# Fitting a nanobody to the strands of a PqqD family chaperone

A tyrosine lies on a sheet of the target, a lasso peptide biosynthesis PqqD family chaperone from Paenibacillaceae, offering a ring to lean on and a hydroxyl for hydrogen bonding. Here a nanobody is varied against that surface, and each variant is compared with the current lead, initially the starting design. All structures and outcomes are computed; none comes from an experiment.

Target: MSHSLEFPNRLFTQADGNLVSDMNGEKVMLSIQSGKYYNLGEIGGRIWELIASPLSVGQITDILVNEYEVDPAECSQEVERFIQALSKEQLVRSMDALPE

Starting nanobody: QVQLQESGGGLVQAGGSLRLSCTTSGLIDNIIFDSWFRQAPGEEREFVGAIMVSDGRTDYADSVKGRFTISRDNAKNTFYLQMNSLKTEDTAVYYCAALHIPGFGGLELEEYWGQGTQVTVSS

Here is the predicted structure of the unmutated complex.
């Protein structure tokens, strides 16, 4: 299995060039570059909102665990899978955390 | 049950303008995007632009940005593609499309398509 997120300090943020609609608490996206449509759903839509600012998988996971009654280990795996899917579709940009 | 009908295609000289219309009939409660695509002979269908039904935001492929404008008339269930400064490269069959996306993430799409209208741009 690919572990493209093996750098835990890697940050992810929204790529440009997408139209996003909110439909009753779910988000639906159109990629202008590819012409493809995506239903992010409710939780995926929340992740999308969070990465309006650059965040790591760990930071996203911490926020969701506090907002939902979910197991942290399971949540971390689902966040990582979702971010990997977005990366595969070129819907997110990645960057390294700034040096301290 | 849902039908889209394009109109307004034809022959136009380079530098000219043309407006396409797409009229929707039937009941569509959850249309998210109204879109335009085009296909030149022997090529894959290319995205042109879209309008978000809920708030009217638009975006376009780079090849037409600044020259083409999409608008919608909710009262007539019709959306439009205004094409200005046309180039011979814009020659294609133009299709309108409406997208209904059920509430599950991933690859499930319900697309409705028109039959296409020919736009020919001569030099």
């Amino acid at each position: 299995m690919s572990h493209s997120l093996e750098f835990p300090n890697r940050l992810f943020t929204q790529a440009d060039g997408n139209l996003v609609s909110d439909m009753n608490g779910e988000k639906v996206m159109l990629s202008i570059q590819s012409g493809k449509y995506y239903n992010l759903g409710e939780i995926g839509g929340r992740i999308w909102e969070l990465i309006a600012s650059p965040l790591s998988v760990g930071q996203i996971t911490d926020i969701l665990v506090n907002e939902y009654e979910v197991d942290p280990a399971e949540c971390s795996q689902e966040v990582e899978r979702f971010i990997q899917a977005l990366s595969k579709e070129q819907l997110v940009r990645s960057m390294d955390a700034l040096p301290e | 049950q849902v039908q889209l009908q394009e109109s307004g295609g034809g022959l136009v000289q380079a530098g000219g303008s043309l407006r396409l219309s797409c009229t929707t009939s039937g009941l569509i409660d959850n249309i998210i995007f109204d879109s335009w695509f085009r296909q030149a002979p022997g090529e894959e269908r290319e995205f042109v632009g879209a309008i978000m039904v809920s708030d009217g935001r638009t975006d376009y492929a780079d090849s037409v940005k600044g020259r083409f404008t999409i608008s919608r008339d909710n009262a007539k269930n019709t959306f439009y593609l205004q094409m200005n400064s046309l180039k011979t490269e814009d020659t294609a069959v133009y299709y309108c499309a409406a997208l209904h996306i059920p509430g599950f993430g991933g690859l499930e799409l319900e697309e409705y398509w028109g039959q296409g209208t020919q736009v020919t741009v001569s030099s």

Numbering runs sequentially along each chain, without an antibody scheme. The tyrosine is target Tyr37, and its neighbors include the greasy Leu19, Val28 and Leu30. Changed residues always belong to the nanobody, and the residues they touch to the target.

## Around target Ser21 and Tyr37

The first variant changes methionine 52 to glutamate in CDR2, where the methionine rests on target Leu19, Val20 and Ser21. It ranks higher and becomes the current lead. Glu52 hydrogen-bonds to Ser21, whose hydroxyl probably finds a better partner in a carboxylate than in methionine.

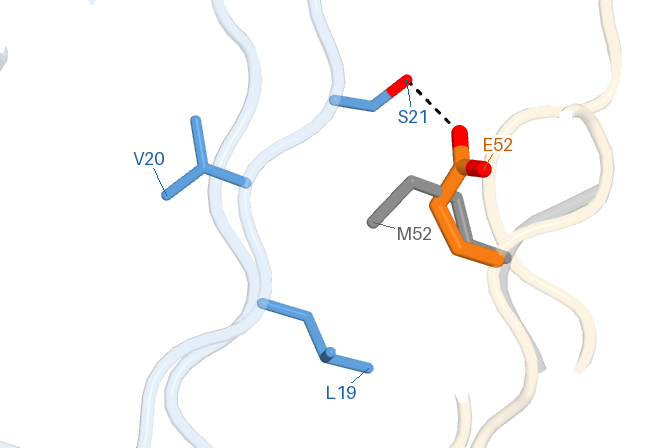
Methionine 52 to glutamate beside target Leu19, Val20 and Ser21, with the old side chain gray, the new one orange and target residues blue. These views use one predicted model apiece and draw its polar contacts as dashes; the text follows the consensus of the predictions, so the two can differ.

In CDR3, leucine 109 to threonine alters a residue lying against target Val28 and Tyr37. Predicted binding is weaker. The threonine only grazes Asn39 and seems too short and polar to cover that hydrophobic patch.

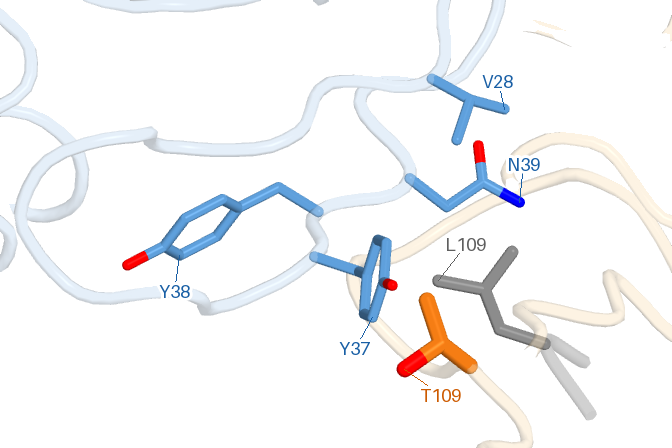
Leucine 109 to threonine, with target Val28, Tyr37 and Asn39.

Next, arginine 57 to leucine comes with leucine 99 to glutamate. Arg57 touches target Leu19 and hydrogen-bonds to the Val20 backbone, while Leu99 leans on Tyr37. The variant ranks far lower, and its placement on the target is uncertain. Losing the hydrogen bond or putting a charge against the ring could each be responsible.

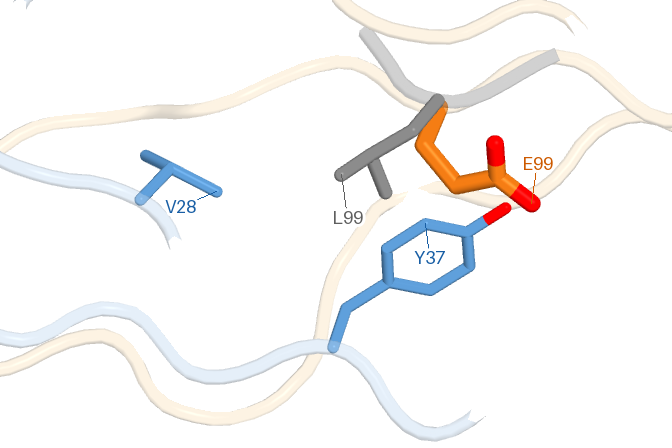
Leucine 99 to glutamate, laid onto the earlier design's pose, with target Val28 and Tyr37.

Another variant combines serine 35 to glutamate, glutamate 52 to aspartate and leucine 99 to aspartate. The old residues hydrogen-bond to target Tyr37, hydrogen-bond to Ser21 and rest on Tyr37, respectively. The calculation strongly disfavors the set and finds no reliable arrangement. Crowding acids around the tyrosine may be costly, though the shorter reach at 52 could matter too.

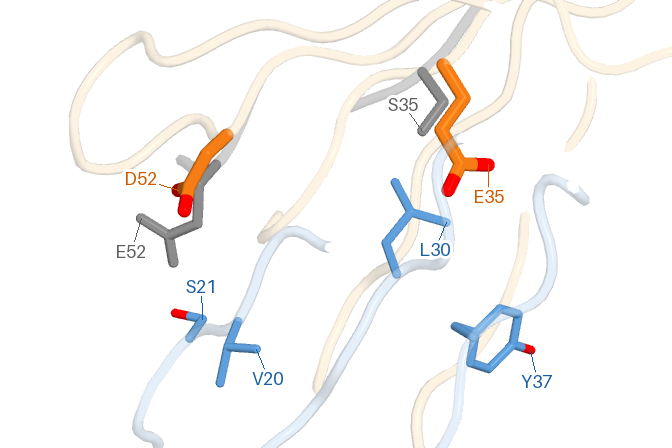
Glutamate 52 to aspartate and serine 35 to glutamate, with target Val20, Ser21, Leu30 and Tyr37.

Glutamate 111 to methionine replaces another CDR3 neighbor of target Tyr37. It comes out behind in the prediction, without a dependable binding geometry. The contacts do not say why, but a greasier side chain is evidently no automatic gain beside this ring.

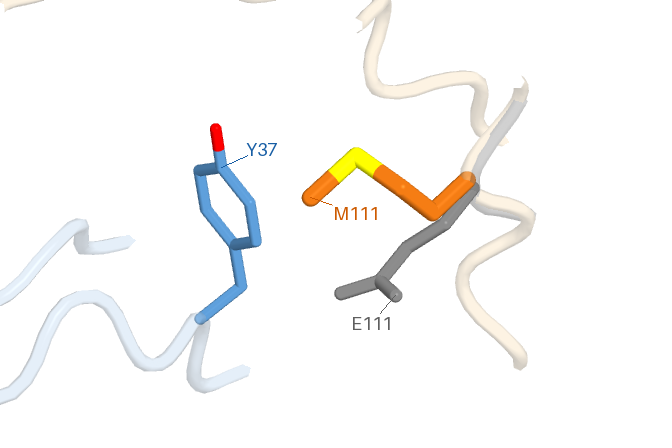
Glutamate 111 to methionine, with target Tyr37.

In CDR1, asparagine 30 to methionine is paired with phenylalanine 33 to isoleucine. Asn30 touches target Met23, and Phe33 spreads across Leu19, Ser21, Val28, Leu30 and Tyr37. Predicted binding is much weaker, and the complex cannot be modelled with confidence. Losing the broad ring is the likelier cause, although neither change is tested alone.

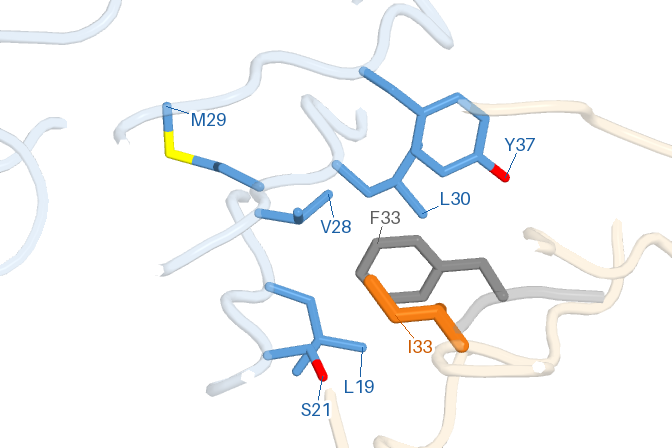
Phenylalanine 33 to isoleucine, with target Leu19, Ser21, Val28, Met29, Leu30 and Tyr37.

## CDR3 near target Glu26 and Asn39

Isoleucine 101 to arginine arrives with leucine 107 to asparagine. Ile101 sits on target Val28, and the backbone of Leu107 hydrogen-bonds to Asn39. The calculation favors the pair, and both are carried forward. Arg101 forms a salt bridge with Glu26 and a hydrogen bond to Asn39, while Asn107 keeps the backbone bond and nanobody Leu109 slips off Tyr37. The charge pairing plausibly explains the gain, but Asn107 may contribute.

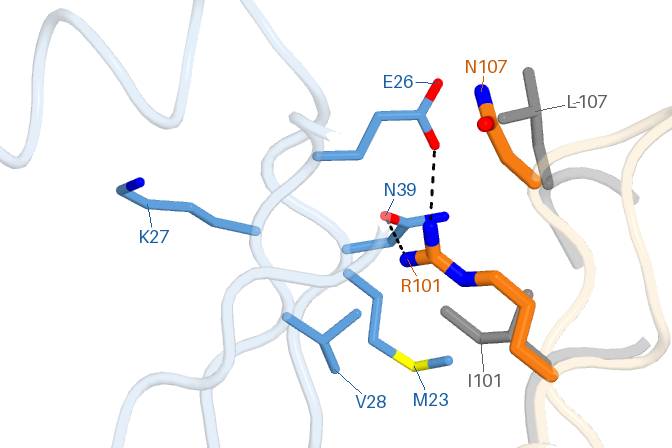
Isoleucine 101 to arginine and leucine 107 to asparagine, with target Met23, Glu26, Val28 and Asn39.

The following variant changes glycine 106 to serine and leucine 109 to proline. Gly106 has no lasting contact, and Leu109 now lies against target Val28 and Asn39. This one ranks lower. Ser106 finds no partner, and Pro109 retains only Asn39. As with threonine, losing Val28 may be the cost, though both changes could also restrict the loop.

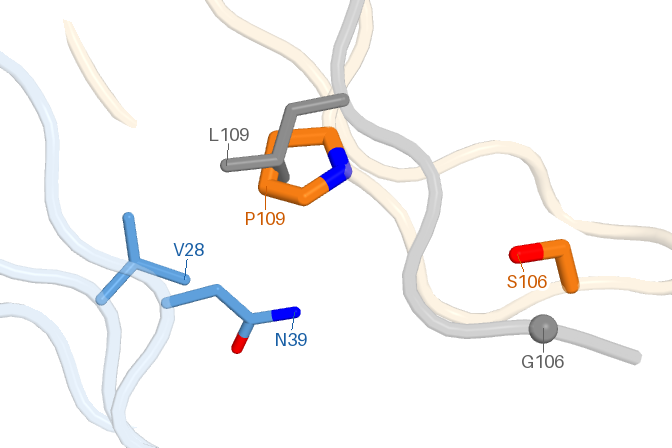
Leucine 109 to proline and glycine 106 to serine, with target Val28 and Asn39.

## The hydrophobic center

Phenylalanine 33 to asparagine and leucine 99 to valine shrink two residues that meet target Tyr37, the phenylalanine also spanning the patch from Leu19 to Leu30. The variant falls far behind in the prediction, with no trustworthy placement. The smaller side chains probably leave greasy surface uncovered.

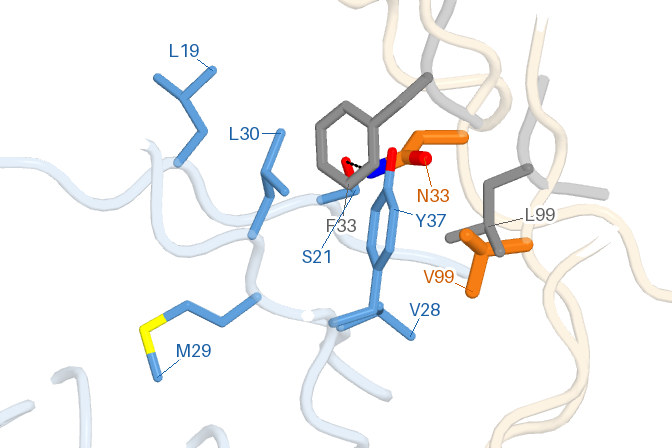
Phenylalanine 33 to asparagine and leucine 99 to valine, with target Leu19, Val28, Leu30 and Tyr37.

Phenylalanine 33 to leucine, at the same patch, is combined with glutamate 111 to tyrosine, beside target Tyr37. It ranks far lower, and how the chains meet is again unclear. Leucine may lack the ring's breadth, but the earlier result at 111 makes that change a suspect too.

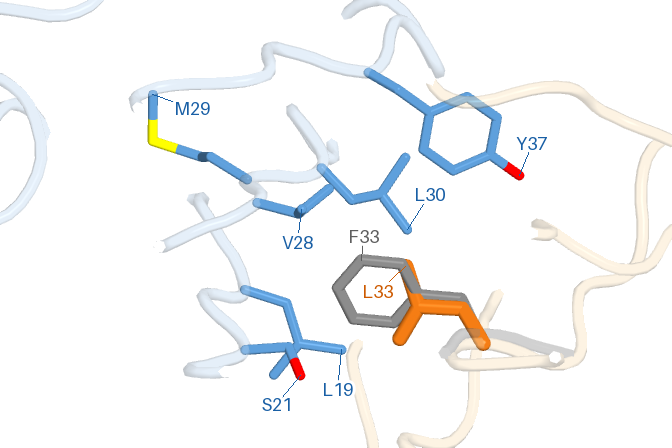
Phenylalanine 33 to leucine, laid onto the earlier design's pose, with target Leu19, Val28, Leu30 and Tyr37.

Isoleucine 32 to lysine changes a CDR1 residue nestled against target Met23 and Val28. Predicted binding is much weaker. The lysine keeps Met23 but loses Val28, suggesting that this nonpolar spot accommodates a charge poorly.

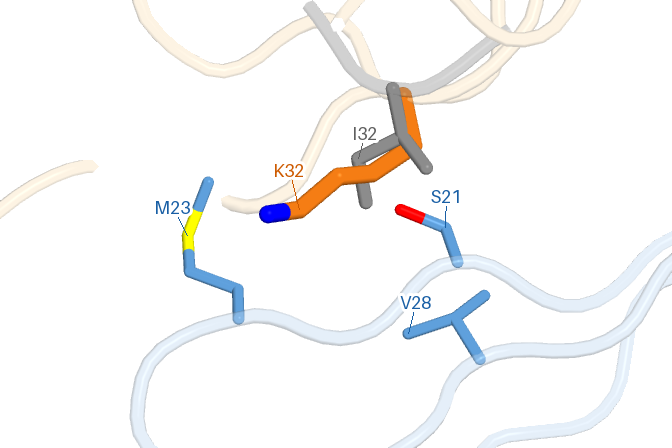
Isoleucine 32 to lysine, with target Ser21, Met23 and Val28.

## The target Val20 backbone and nearby loops of the nanobody

One variant joins aspartate 55 to arginine, arginine 57 to isoleucine and proline 102 to lysine. Of the old residues, only Arg57 has a steady contact, its hydrogen bond to the target Val20 backbone. The set comes out ahead in the prediction and becomes the current lead. Arg55 takes over that bond, Ile57 settles on Leu19, Lys102 makes no steady contact, and nanobody Ile32 loses Met23. Keeping the bond while adding a greasy partner for Leu19 may explain the gain, though no change is isolated.

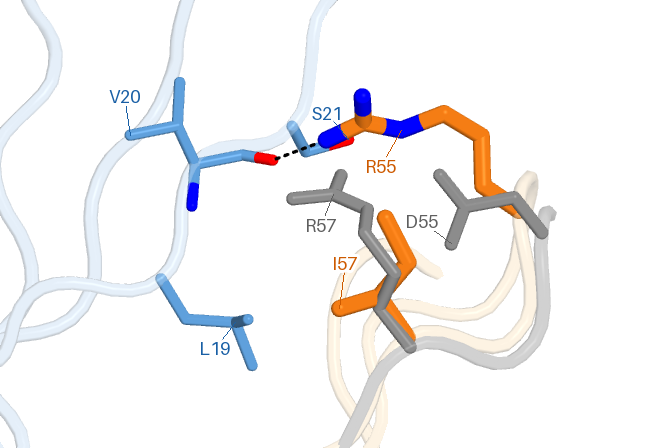
Arginine 57 to isoleucine and aspartate 55 to arginine, with target Leu19, Val20 and Ser21.

Histidine 100 to alanine and glycine 105 to aspartate alter CDR3 residues with no regular target partner. The ranking is about the same, so the current lead stays. Neither replacement engages the target, and nanobody Asp59 takes over Glu52's contact with Leu19.

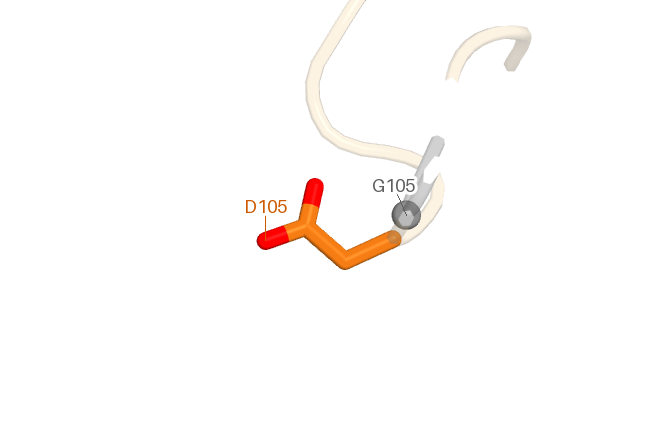
Glycine 105 to aspartate, with no target residue close enough to draw.

## The rim around target Met23

Isoleucine 32 to leucine reshapes a side chain that now touches only target Val28. Predicted binding is essentially unchanged, and the change is not kept. Leu32 also reaches Ser21 and Met23, and nanobody Asn30 meets Met23. Staying hydrophobic here seems to matter more than adding contacts.

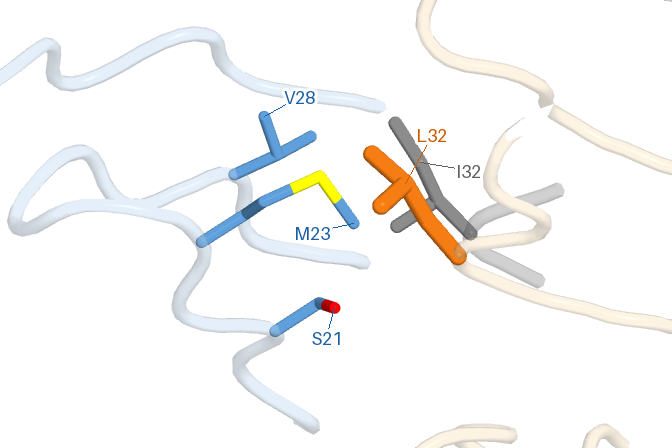
Isoleucine 32 to leucine, with target Ser21, Met23 and Val28.

Asparagine 30 to aspartate, serine 35 to tyrosine and arginine 101 to glycine come together. Asn30 has no steady partner, Ser35 brushes target Leu30 and Tyr37, and Arg101 pairs with Glu26. The calculation disfavors the variant. Asp30 stays free, Tyr35 rests on Leu30, and Gly101 only skims Met23. The missing salt bridge is a likely cost, but other contacts shift too, with nanobody Phe33 losing Tyr37.

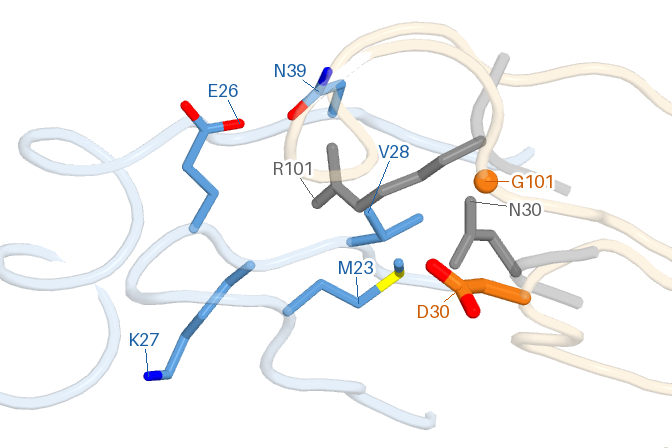
Arginine 101 to glycine and asparagine 30 to aspartate, with target Met23, Glu26, Val28 and Asn39.

Aspartate 29 to serine changes a CDR1 residue that stands clear of the target. The prediction comes out about level, and the current lead remains. Serine stays clear too, so the lost charge probably matters little.

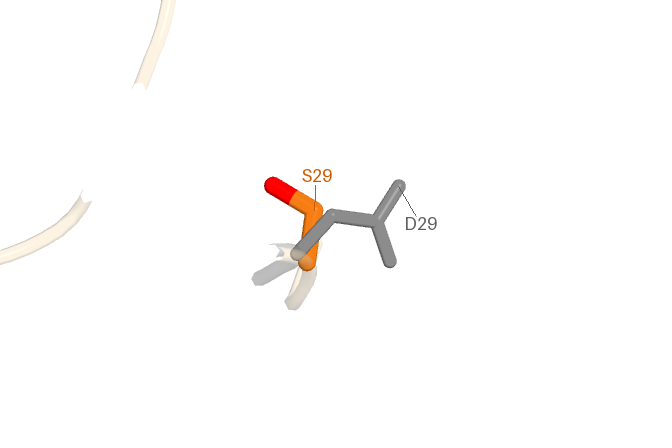
Aspartate 29 to serine, with no target residue near enough to show.

Isoleucine 32 to leucine returns alongside aspartate 34 to leucine. Ile32 lies on target Val28, while Asp34 has no consistent contact. The variant ranks about the same and is not adopted. Leu32 adds Met23, and Leu34 finds no target surface for its hydrophobic bulk.

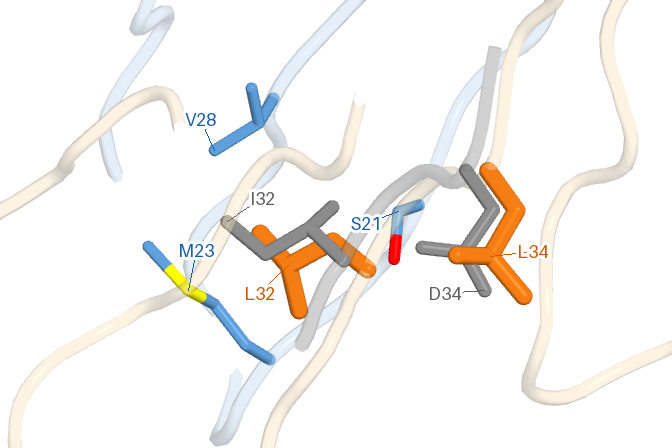
Isoleucine 32 to leucine and aspartate 34 to leucine, with target Ser21, Met23 and Val28.

Serine 54 to alanine trims a CDR2 residue that just brushes target Ser21. Predicted binding holds steady, leaving the current lead in place. The faint contact disappears, so it probably contributed little.

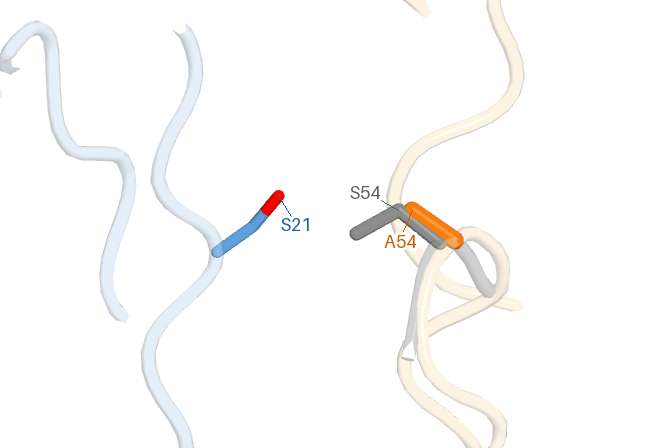
Serine 54 to alanine, with target Ser21.

## What the target wants

The best design overall carries Glu52, Arg55, Ile57, Arg101, Lys102 and Asn107. It ranks far higher than the start, with moderate confidence in its predicted interface.

Final nanobody: QVQLQESGGGLVQAGGSLRLSCTTSGLIDNIIFDSWFRQAPGEEREFVGAIEVSRGITDYADSVKGRFTISRDNAKNTFYLQMNSLKTEDTAVYYCAALHRKGFGGNELEEYWGQGTQVTVSS

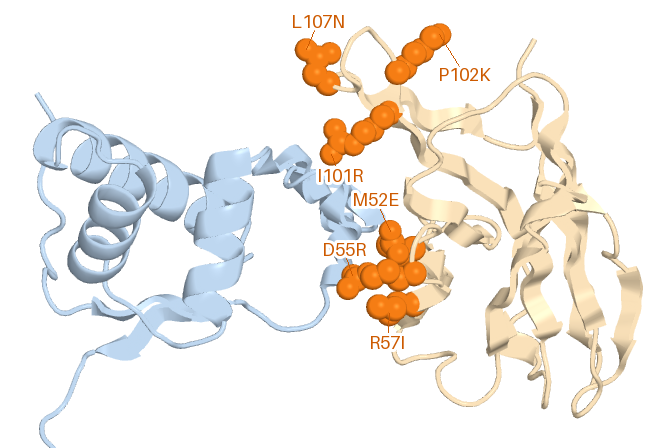
The final complex, with the target pale blue, the nanobody pale orange and side chains that differ from the start as orange spheres.

The predictions favor a hydrophobic center on the nanobody: Phe33 across the target's strands, Leu99 on Tyr37, and both Leu109 and an isoleucine or leucine at 32 on Val28. Framework Phe47 covers target Leu30, Ile32 and Gly35, though it is never varied. The case for Phe33 and Leu99 rests on combined changes.

Around that center, the predictions favor polar side chains with specific partners: Glu52 for target Ser21, Arg101 for Glu26, and Arg55 for the Val20 backbone, with Ile57 beside it covering Leu19. Glu111 is best left next to Tyr37.

The calculation argues against lysine at 32, short or polar replacements at 109, and combinations that shrink Phe33, put an acid at 99 or strip away Arg101. The changes tried at nanobody positions 29, 34, 54, 100 and 105 make little predicted difference.